# Side-chain changes in a minibinder against a Streptomyces STAS domain-containing protein

The binder covers a mostly helical surface of a STAS domain-containing protein from Streptomyces, where leucine, alanine, tyrosine and histidine side chains lie among arginines and acidic residues. The binder itself has 68 residues and three helices.

Target sequence, possibly one domain of the protein: MTVDPRRSSPTTAPVRIAEADGHHAVLTFSGDLDAPALRVLEEILLDHRLREPTAWTLDMTGLRHIDLACAYALLRAVTETPEREIAITVRGARPAVHRTLRHAGVDTVATFEH

Starting binder sequence: MPSVEEMNASIDKLASMHRAYMKKVGYDEEIEKQFINLAALLKKRYKNGDESVIAFVASVIKWLAKQE

Predicted starting complex, target first:
């Protein structure tokens, strides 16, 4: 059931929260995460549903490209959680995506899977 | 509030620190190109009134400083 977008036009977002409960959240990435996507990514990473889970899975199987700004936004979301260690798993990152994430330090805070 | 000039200097500092981090992780030409684009993006957004750049730059600098 889709409620009215909050005044901004809903378009297919390159990131969405596919699942979230009190223990685990799954974020699904698709397409290209570049400069135009940065604000959308930052807003999703502040979503209330991500506050409770102690584990996030970042499903990047559909992600073709990520730039460094968006990769740092991911790092910030994980490292700036004030009192909780969040177990981060990155799934399906293509080599180029993995390389950018590594240079943004994401591989120091996440486990990478196929 | 930092002036545009002060923020540009902070962004130049961020770029310099990441360049040092890249030497530790491994030089990559495409990543270096992305840093040029990142610095330009942050400077443009701050000049246009996006104050969220302040926290972004401070956070990344703080993280990079821990890697030194």
């Amino acid at each position: 059931m889709t409620v009215d977008p909050r005044r901004s036009s809903p378009t297919t977002a390159p990131v969405r929260i596919a699942e979230a409960d009190g223990h685990h959240a799954v974020l699904t990435f698709s397409g290209d995460l570049d400069a135009p996507a940065l604000r959308v990514l930052e807003e999703i990473l502040l979503d209330h549903r991500l506050r409770e889970p102690t584990a996030w899975t970042l499903d990047m199987t559909g992600l073709r490209h990520i730039d460094l700004a968006c990769a740092y936004a991911l790092l910030r979301a994980v490292t700036e959680t004030p009192e909780r260690e969040i177990a981060i798993t990155v799934r399906g990152a293509r080599p180029a995506v993995h390389r950018t994430l590594r240079h943004a330090g994401v591989d120091t805070v996440a486990t990478f899977e196929h | 509030m930092p002036s545009v000039e002060e923020m540009n200097a902070s962004i130049d500092k961020l770029a310099s620190m990441h360049r040092a981090y890249m030497k530790k992780v491994g030089y990559d030409e495409e990543i270096e190109k992305q840093f040029i684009n990142l610095a330009a993006l942050l400077k443009k957004r701050y000049k246009n009134g996006d104050e969220s750049v302040i926290a972004f730059v401070a956070s990344v600098i703080k993280w990079l400083a821990k890697q030194e």

All structures and binding effects described here are predicted by computation, and none is measured. Each variant is built on the current lead, the best design so far, and compared with it.

## Helix 1 and the adjoining loop

The first variant combines V25I and I36G. In helix 1, V25 rests against target R102 and H103, while I36 in helix 2 has no steady target contact. Predicted affinity increases, and this variant becomes the current lead. I25 keeps the same contacts, including a backbone hydrogen bond to target R102, and binder Q34 gains a hydrogen bond to target T100. Isoleucine may fill the site better, but neither change is tested alone.

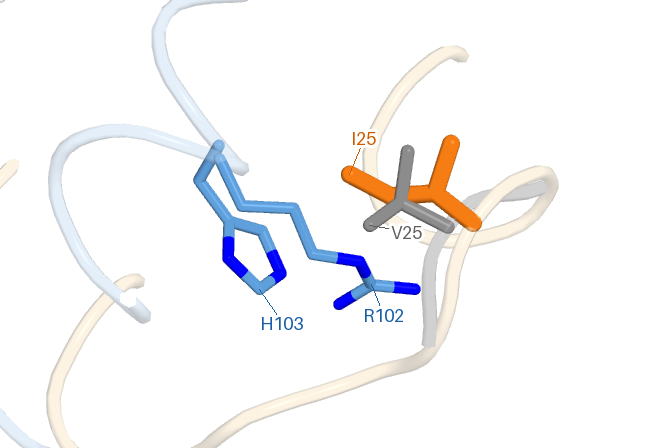
V25I beside target R102 and H103, with the old side chain in gray, the new one in orange and target residues in blue. Here and below, any dashes link polar atoms that lie close in one sampled model; the text follows the consensus of the predictions, so the two can differ.

G26Y alters a loop glycine whose backbone hydrogen-bonds to target H103, and S59N replaces a helix 3 serine bonded to target R76 and E80. The predicted effect is strongly negative. Y26 lies against target R99, R102 and H103, but binder I25 loses its backbone bond, and N59 trades the serine's bonds for one to target T79. Either a less flexible loop or this exchange could be responsible.

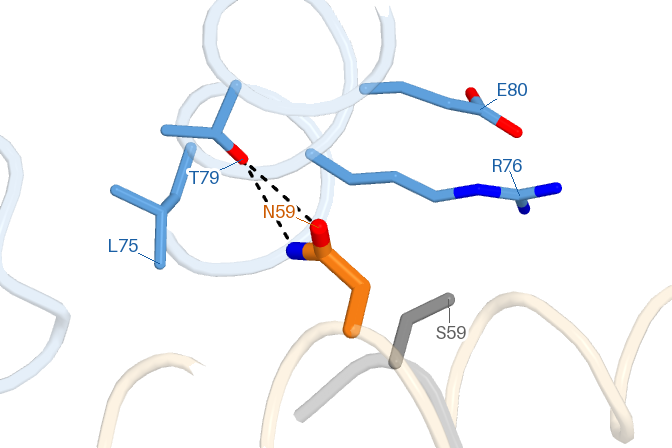
S59N with target L75, R76, T79 and E80.

## Helices 2 and 3 along target L68 to R76

F56W and S59D both fall in helix 3, where F56 touches target A69, Y72 and R76, and S59 bonds to target R76 and E80. The variant scores below the current lead. D59 forms a salt bridge with target R76, but the bond to target E80 is gone and W56 no longer touches target A69. The new charge pair apparently does not repay these and other losses.

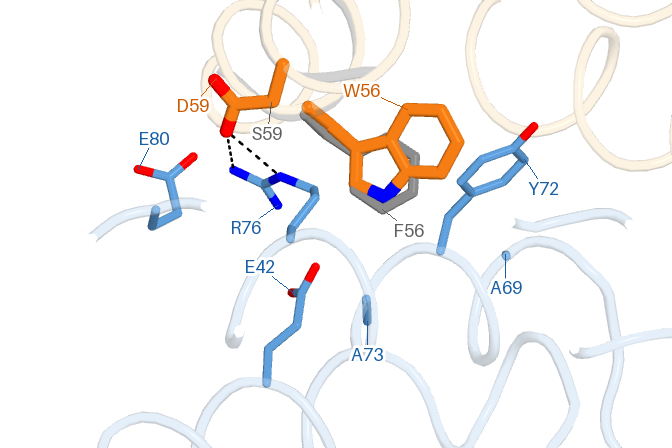
F56W and S59D with target E42, A69, Y72, R76 and E80.

Q34D changes the helix 2 glutamine that hydrogen-bonds to target T100 and the L68 backbone, while F56Y adds a hydroxyl to the ring beside target A69, Y72 and R76. Predicted affinity is higher, and both changes are carried forward. Y56 hydrogen-bonds to the backbone of target A69. D34 keeps the backbone bond and sits against target D67 and L68, despite sharing the charge of D67. Anchoring to adjacent backbone positions may explain the joint gain.

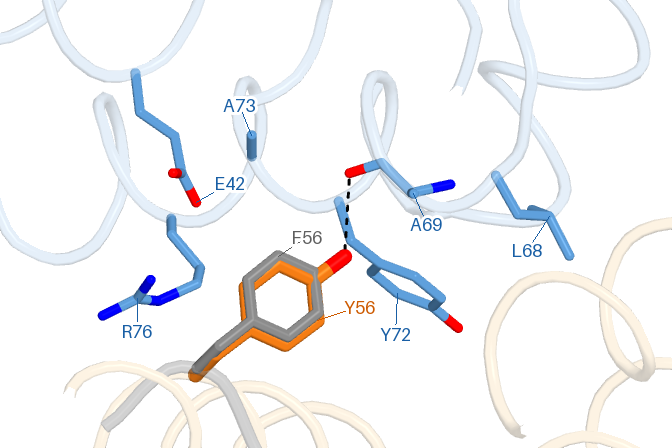
F56Y with target L68, A69, Y72 and R76.

D34V, made alone, replaces the aspartate that touches target D67 and bonds to the L68 backbone. Predicted affinity decreases sharply, and the binder can no longer be placed reliably. A valine side chain cannot hydrogen-bond, which suggests that this polar anchor matters more than relief from the neighboring negative charge.

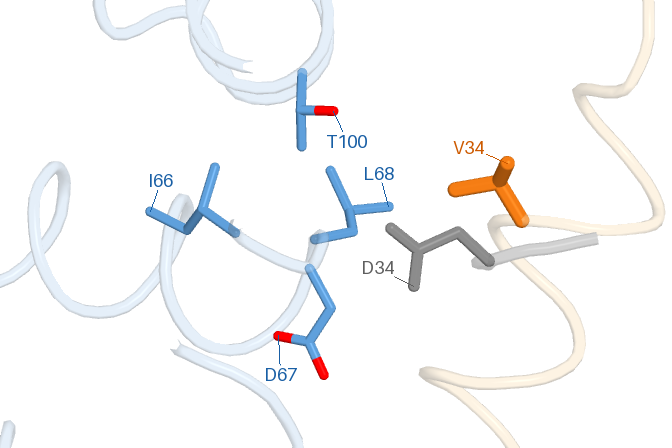
D34V with target I66, D67, L68 and T100.

## The charged rim

R45P removes a helix 2 arginine that forms a salt bridge with target E42, and L64M changes a helix 3 leucine that only grazes target Y72. The pair comes out far behind in the prediction, with no dependable binding arrangement. Proline is the likelier cause, since it both removes the charge and tends to break helices.

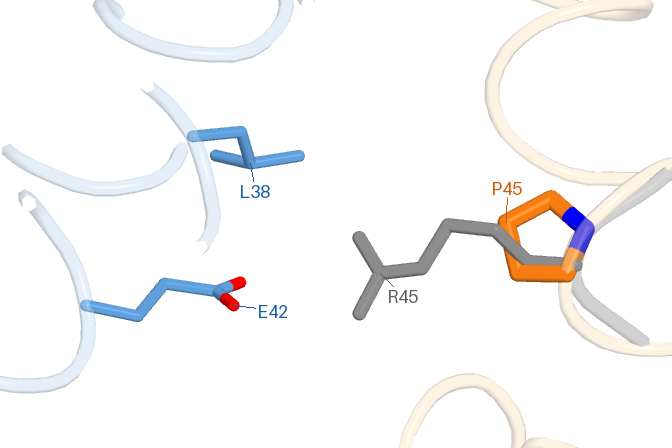
R45P, laid onto the earlier design's pose, with target L38 and E42.

In the loop, D28Y replaces the salt-bridge partner of target R99; in helix 3, A55W enlarges a residue in faint contact with target R76. Predicted affinity is much lower. The modelled complex is too uncertain to show new contacts, though the lost charge or crowding by either large ring could contribute.

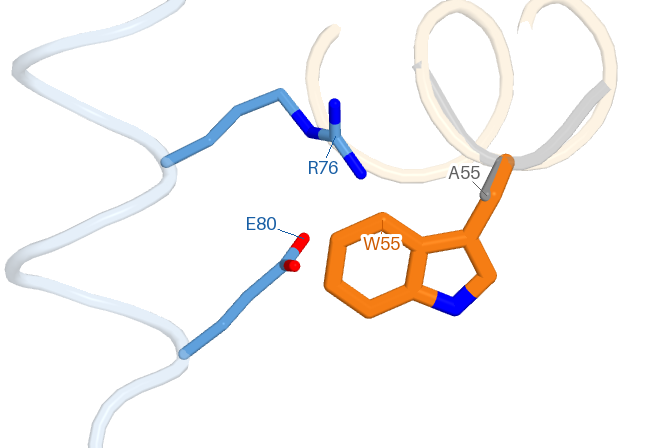
A55W, laid onto the earlier design's pose, with target R76 and E80.

D28Q and D34R replace the aspartates that engage target R99 and the L68 backbone, respectively. This variant scores far below the current lead and has no well-defined placement. A long, positive arginine might seem suited to target D67, but it probably cannot reproduce the short reach of aspartate to the backbone.

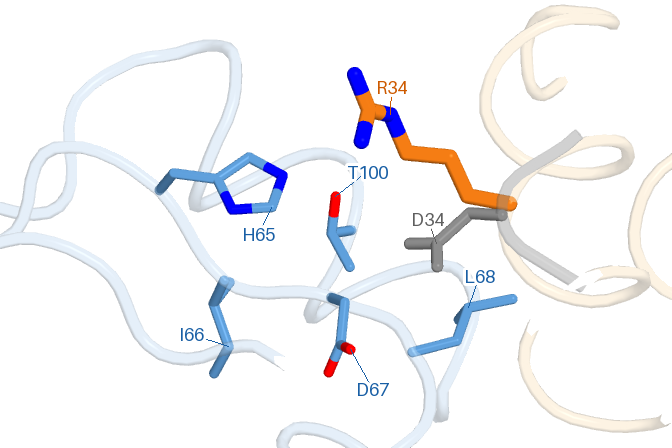
D34R with target H65, I66, D67, L68 and T100.

## Contacts around target H103 and Y72

Y21L in helix 1 accompanies A55D in helix 3. Y21 lightly brushes target R102, H103 and T108, as A55 does target R76. Predicted affinity decreases substantially. Both new side chains remain marginal contacts, but binder H18 loses its packing against target L68 and Y72 and its hydrogen bond to the latter. The cost may therefore be indirect, perhaps through a shift in helix 1.

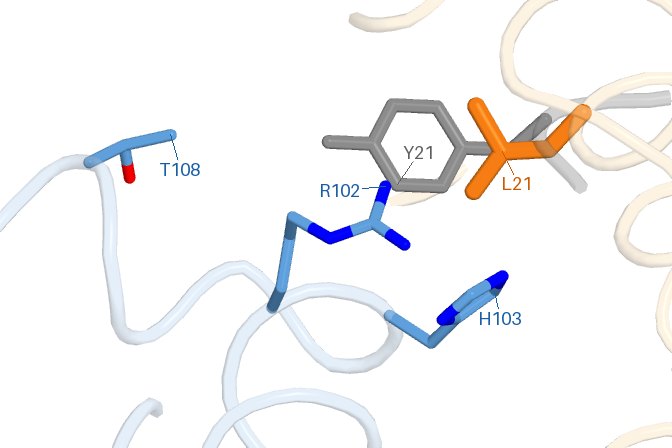
Y21L with target R102, H103 and T108.

I31H changes a helix 2 residue lying against target T100 and H103, and Y56I replaces the tyrosine that touches target Y72 and R76 and bonds to the A69 backbone. The predicted effect is large and negative, leaving no trustworthy model of the complex. Added polarity at position 31 and loss of the ring and hydroxyl at 56 are both plausible causes.

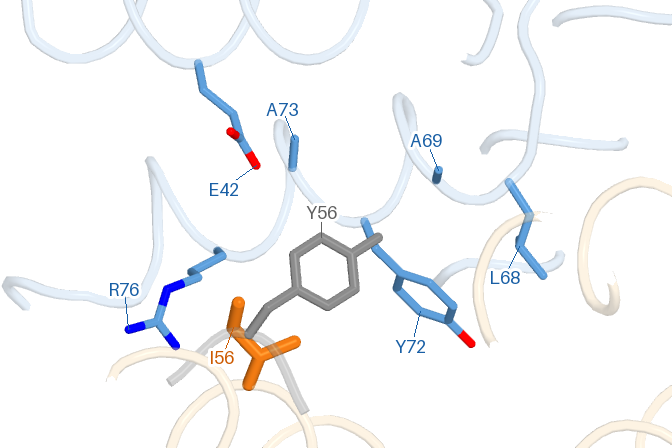
Y56I with target L68, A69, Y72 and R76.

D34Q and Y56W alter the residues bonded to the backbone of target L68 and A69, respectively. Predicted affinity is far lower. Q34 retains its backbone bond, whereas W56 touches target Y72 and R76 without one, and binder S59 loses its bond to target R76. A weakened hydrogen-bond network along helix 3 may account for part of the drop.

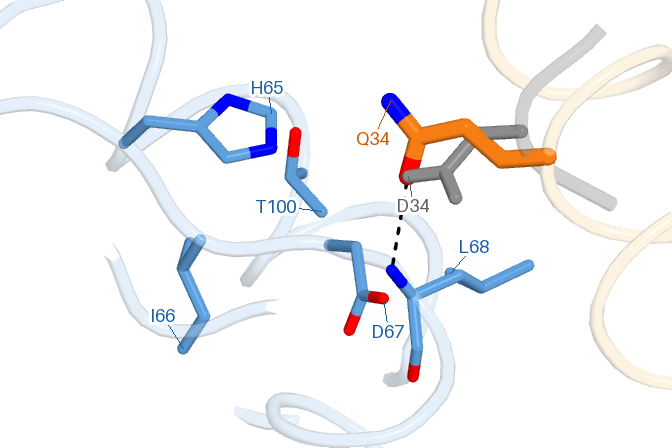
D34Q with target I66, D67, L68 and T100.

M22E and I25F change helix 1 residues that both touch target H103, with I25 also reaching target R102. The variant scores about level with the current lead, which is retained. Both replacements preserve that packing. Backbone bonds from binder positions 25 and 26 disappear, possibly offset by a new salt bridge between binder E30 and target R99.

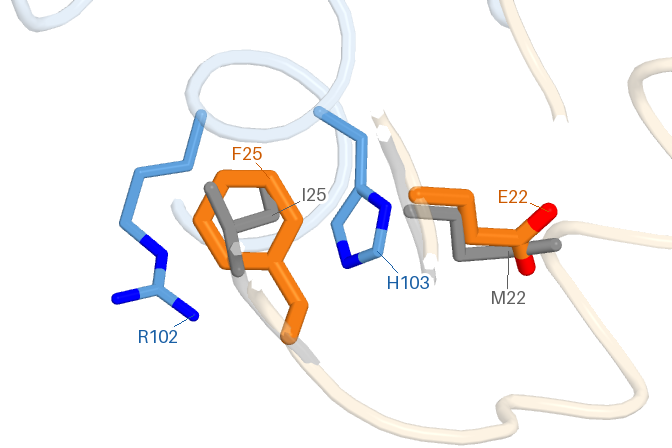
M22E and I25F with target R102 and H103.

## Helices 1 and 2 between target L68 and R102

F35I alone replaces a helix 2 ring resting on target L68. The variant comes out ahead in the prediction and becomes the current lead. I35 scarcely reaches target L68, and binder G26 loses its bond to target H103, but the like charges of binder D34 and target D67 are no longer close. The smaller side chain may let the helix settle more favorably, although the contacts do not clearly explain the gain.

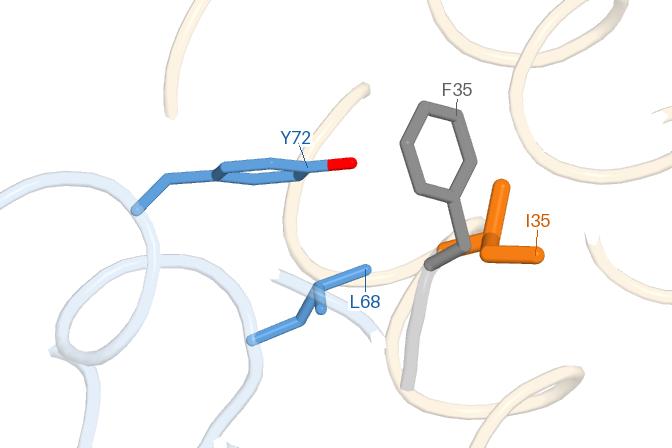
F35I with target L68 and Y72.

I31K puts a charge where isoleucine meets target T100 and H103, and D34E lengthens the acid bonded to the target L68 backbone. Predicted affinity is essentially unchanged, and neither change is kept. E34 loses that bond, while K31 retains the packing, reaches target L68 and hydrogen-bonds to target T100. The gains and losses may cancel.

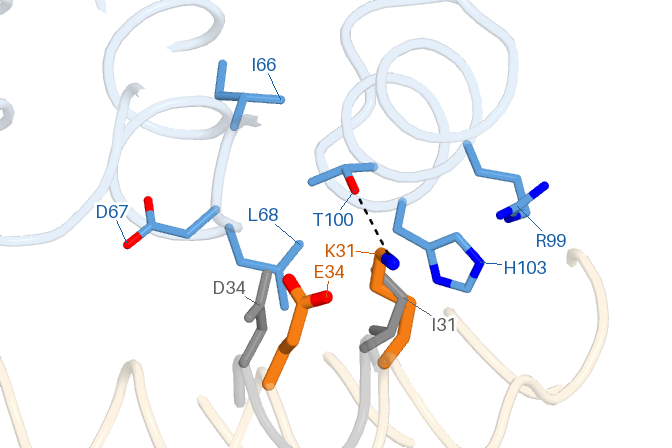
I31K and D34E with target D67, L68, T100 and H103.

M22S and I25N introduce small polar residues where helix 1 covers target R102 and H103. The predicted effect is about neutral, so the current lead stands. S22 hydrogen-bonds to target H103, and the N25 backbone to target R102. Polar contacts seem able to substitute for nonpolar packing at this edge.

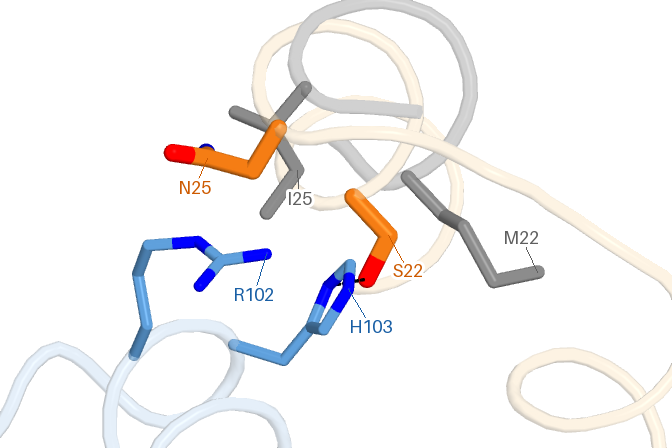
M22S and I25N with target R102 and H103.

## The nonpolar patch around target Y72

L38P replaces a helix 2 leucine seated on target L68, A69 and Y72. It comes with Y56H, at the tyrosine that touches target R76 and bonds to the A69 backbone. Predicted affinity decreases greatly, and no reliable bound position emerges. Proline probably distorts the helix at a central contact, though the histidine may also contribute.

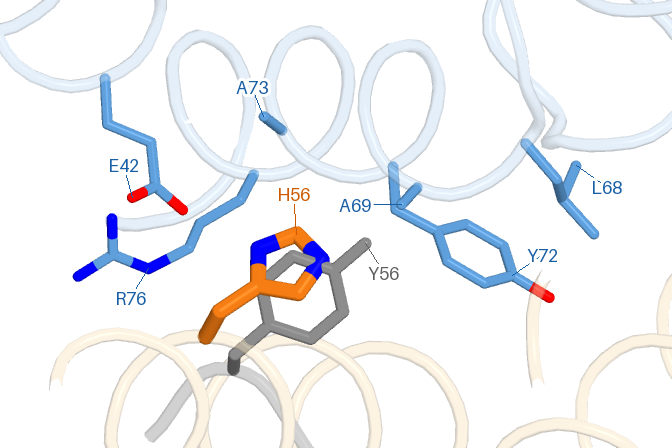
Y56H with target L68, A69, Y72 and R76.

W63F shrinks the helix 3 ring that covers target Y72, L75, A104 and G105. The prediction shows little difference, and tryptophan is retained. F63 touches the same residues, suggesting that a smaller aromatic group is sufficient here.

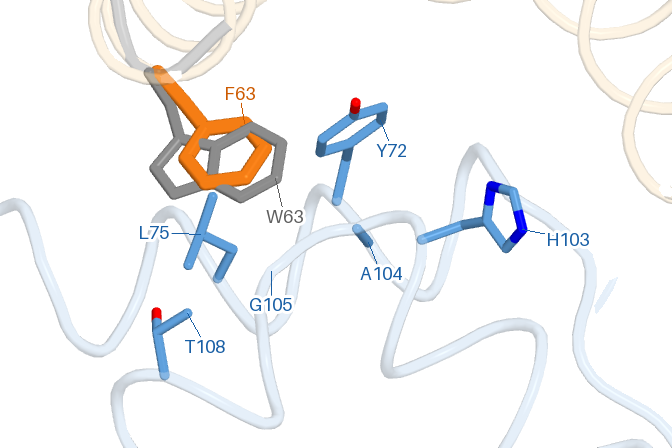
W63F with target Y72, L75, A104 and G105.

D28A removes the acid paired with target R99, and Y56W replaces the tyrosine bonded to the target A69 backbone. The variant comes out roughly even in the prediction and is not carried forward. A28 has no steady target contact, while W56 hydrogen-bonds to target E42 and lies against target A69, Y72 and R76. The earlier tryptophan variants lack the E42 and A69 contacts, which may compensate here for the lost interactions.

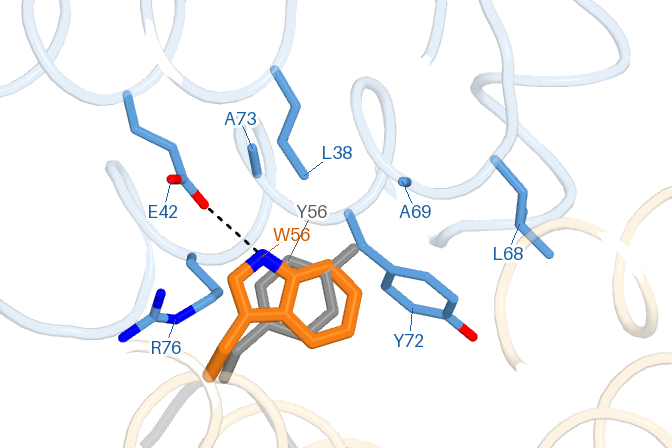
Y56W with target E42, A69, Y72 and R76.

## The whole interface

The best design overall is the variant that introduces F35I, carrying V25I, Q34D, F35I, I36G and F56Y. Its predicted affinity is much higher than that of the starting design, and its interface is modelled with confidence.

Final binder sequence: MPSVEEMNASIDKLASMHRAYMKKIGYDEEIEKDIGNLAALLKKRYKNGDESVIAYVASVIKWLAKQE

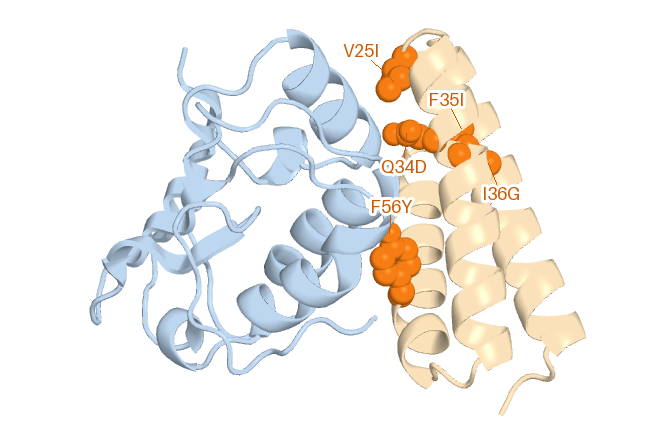
The final complex, with the target in pale blue, the binder in pale orange and side chains that differ from the start as orange spheres.

The predictions favor a nonpolar center flanked by hydrogen bonds to the target backbone. Binder H18, L38, V60 and W63 surround target Y72, and phenylalanine serves about equally at 63. The favored partners for the backbone of target L68 and A69 are a short acid at binder position 34 and tyrosine at 56. Glutamate at 34 and tryptophan at 56 are each tolerated in one combination, and isoleucine is preferred to phenylalanine at 35.

Near target T100 to H103, binder positions 22, 25 and 31 accept either nonpolar packing or suitable polar replacements. At the rim, the best design pairs S59 with target R76 and E80, R45 with target E42, D50 with target R39, and D28 with target R99, although that last bridge appears dispensable in at least one setting.

The predictions most directly disfavor valine at 34. With less certainty, because the changes come in pairs, they also argue against arginine at 34, proline within helix 2, isoleucine or histidine at 56, bulky rings at 26, 28 or 55, and replacement of Y21 or S59.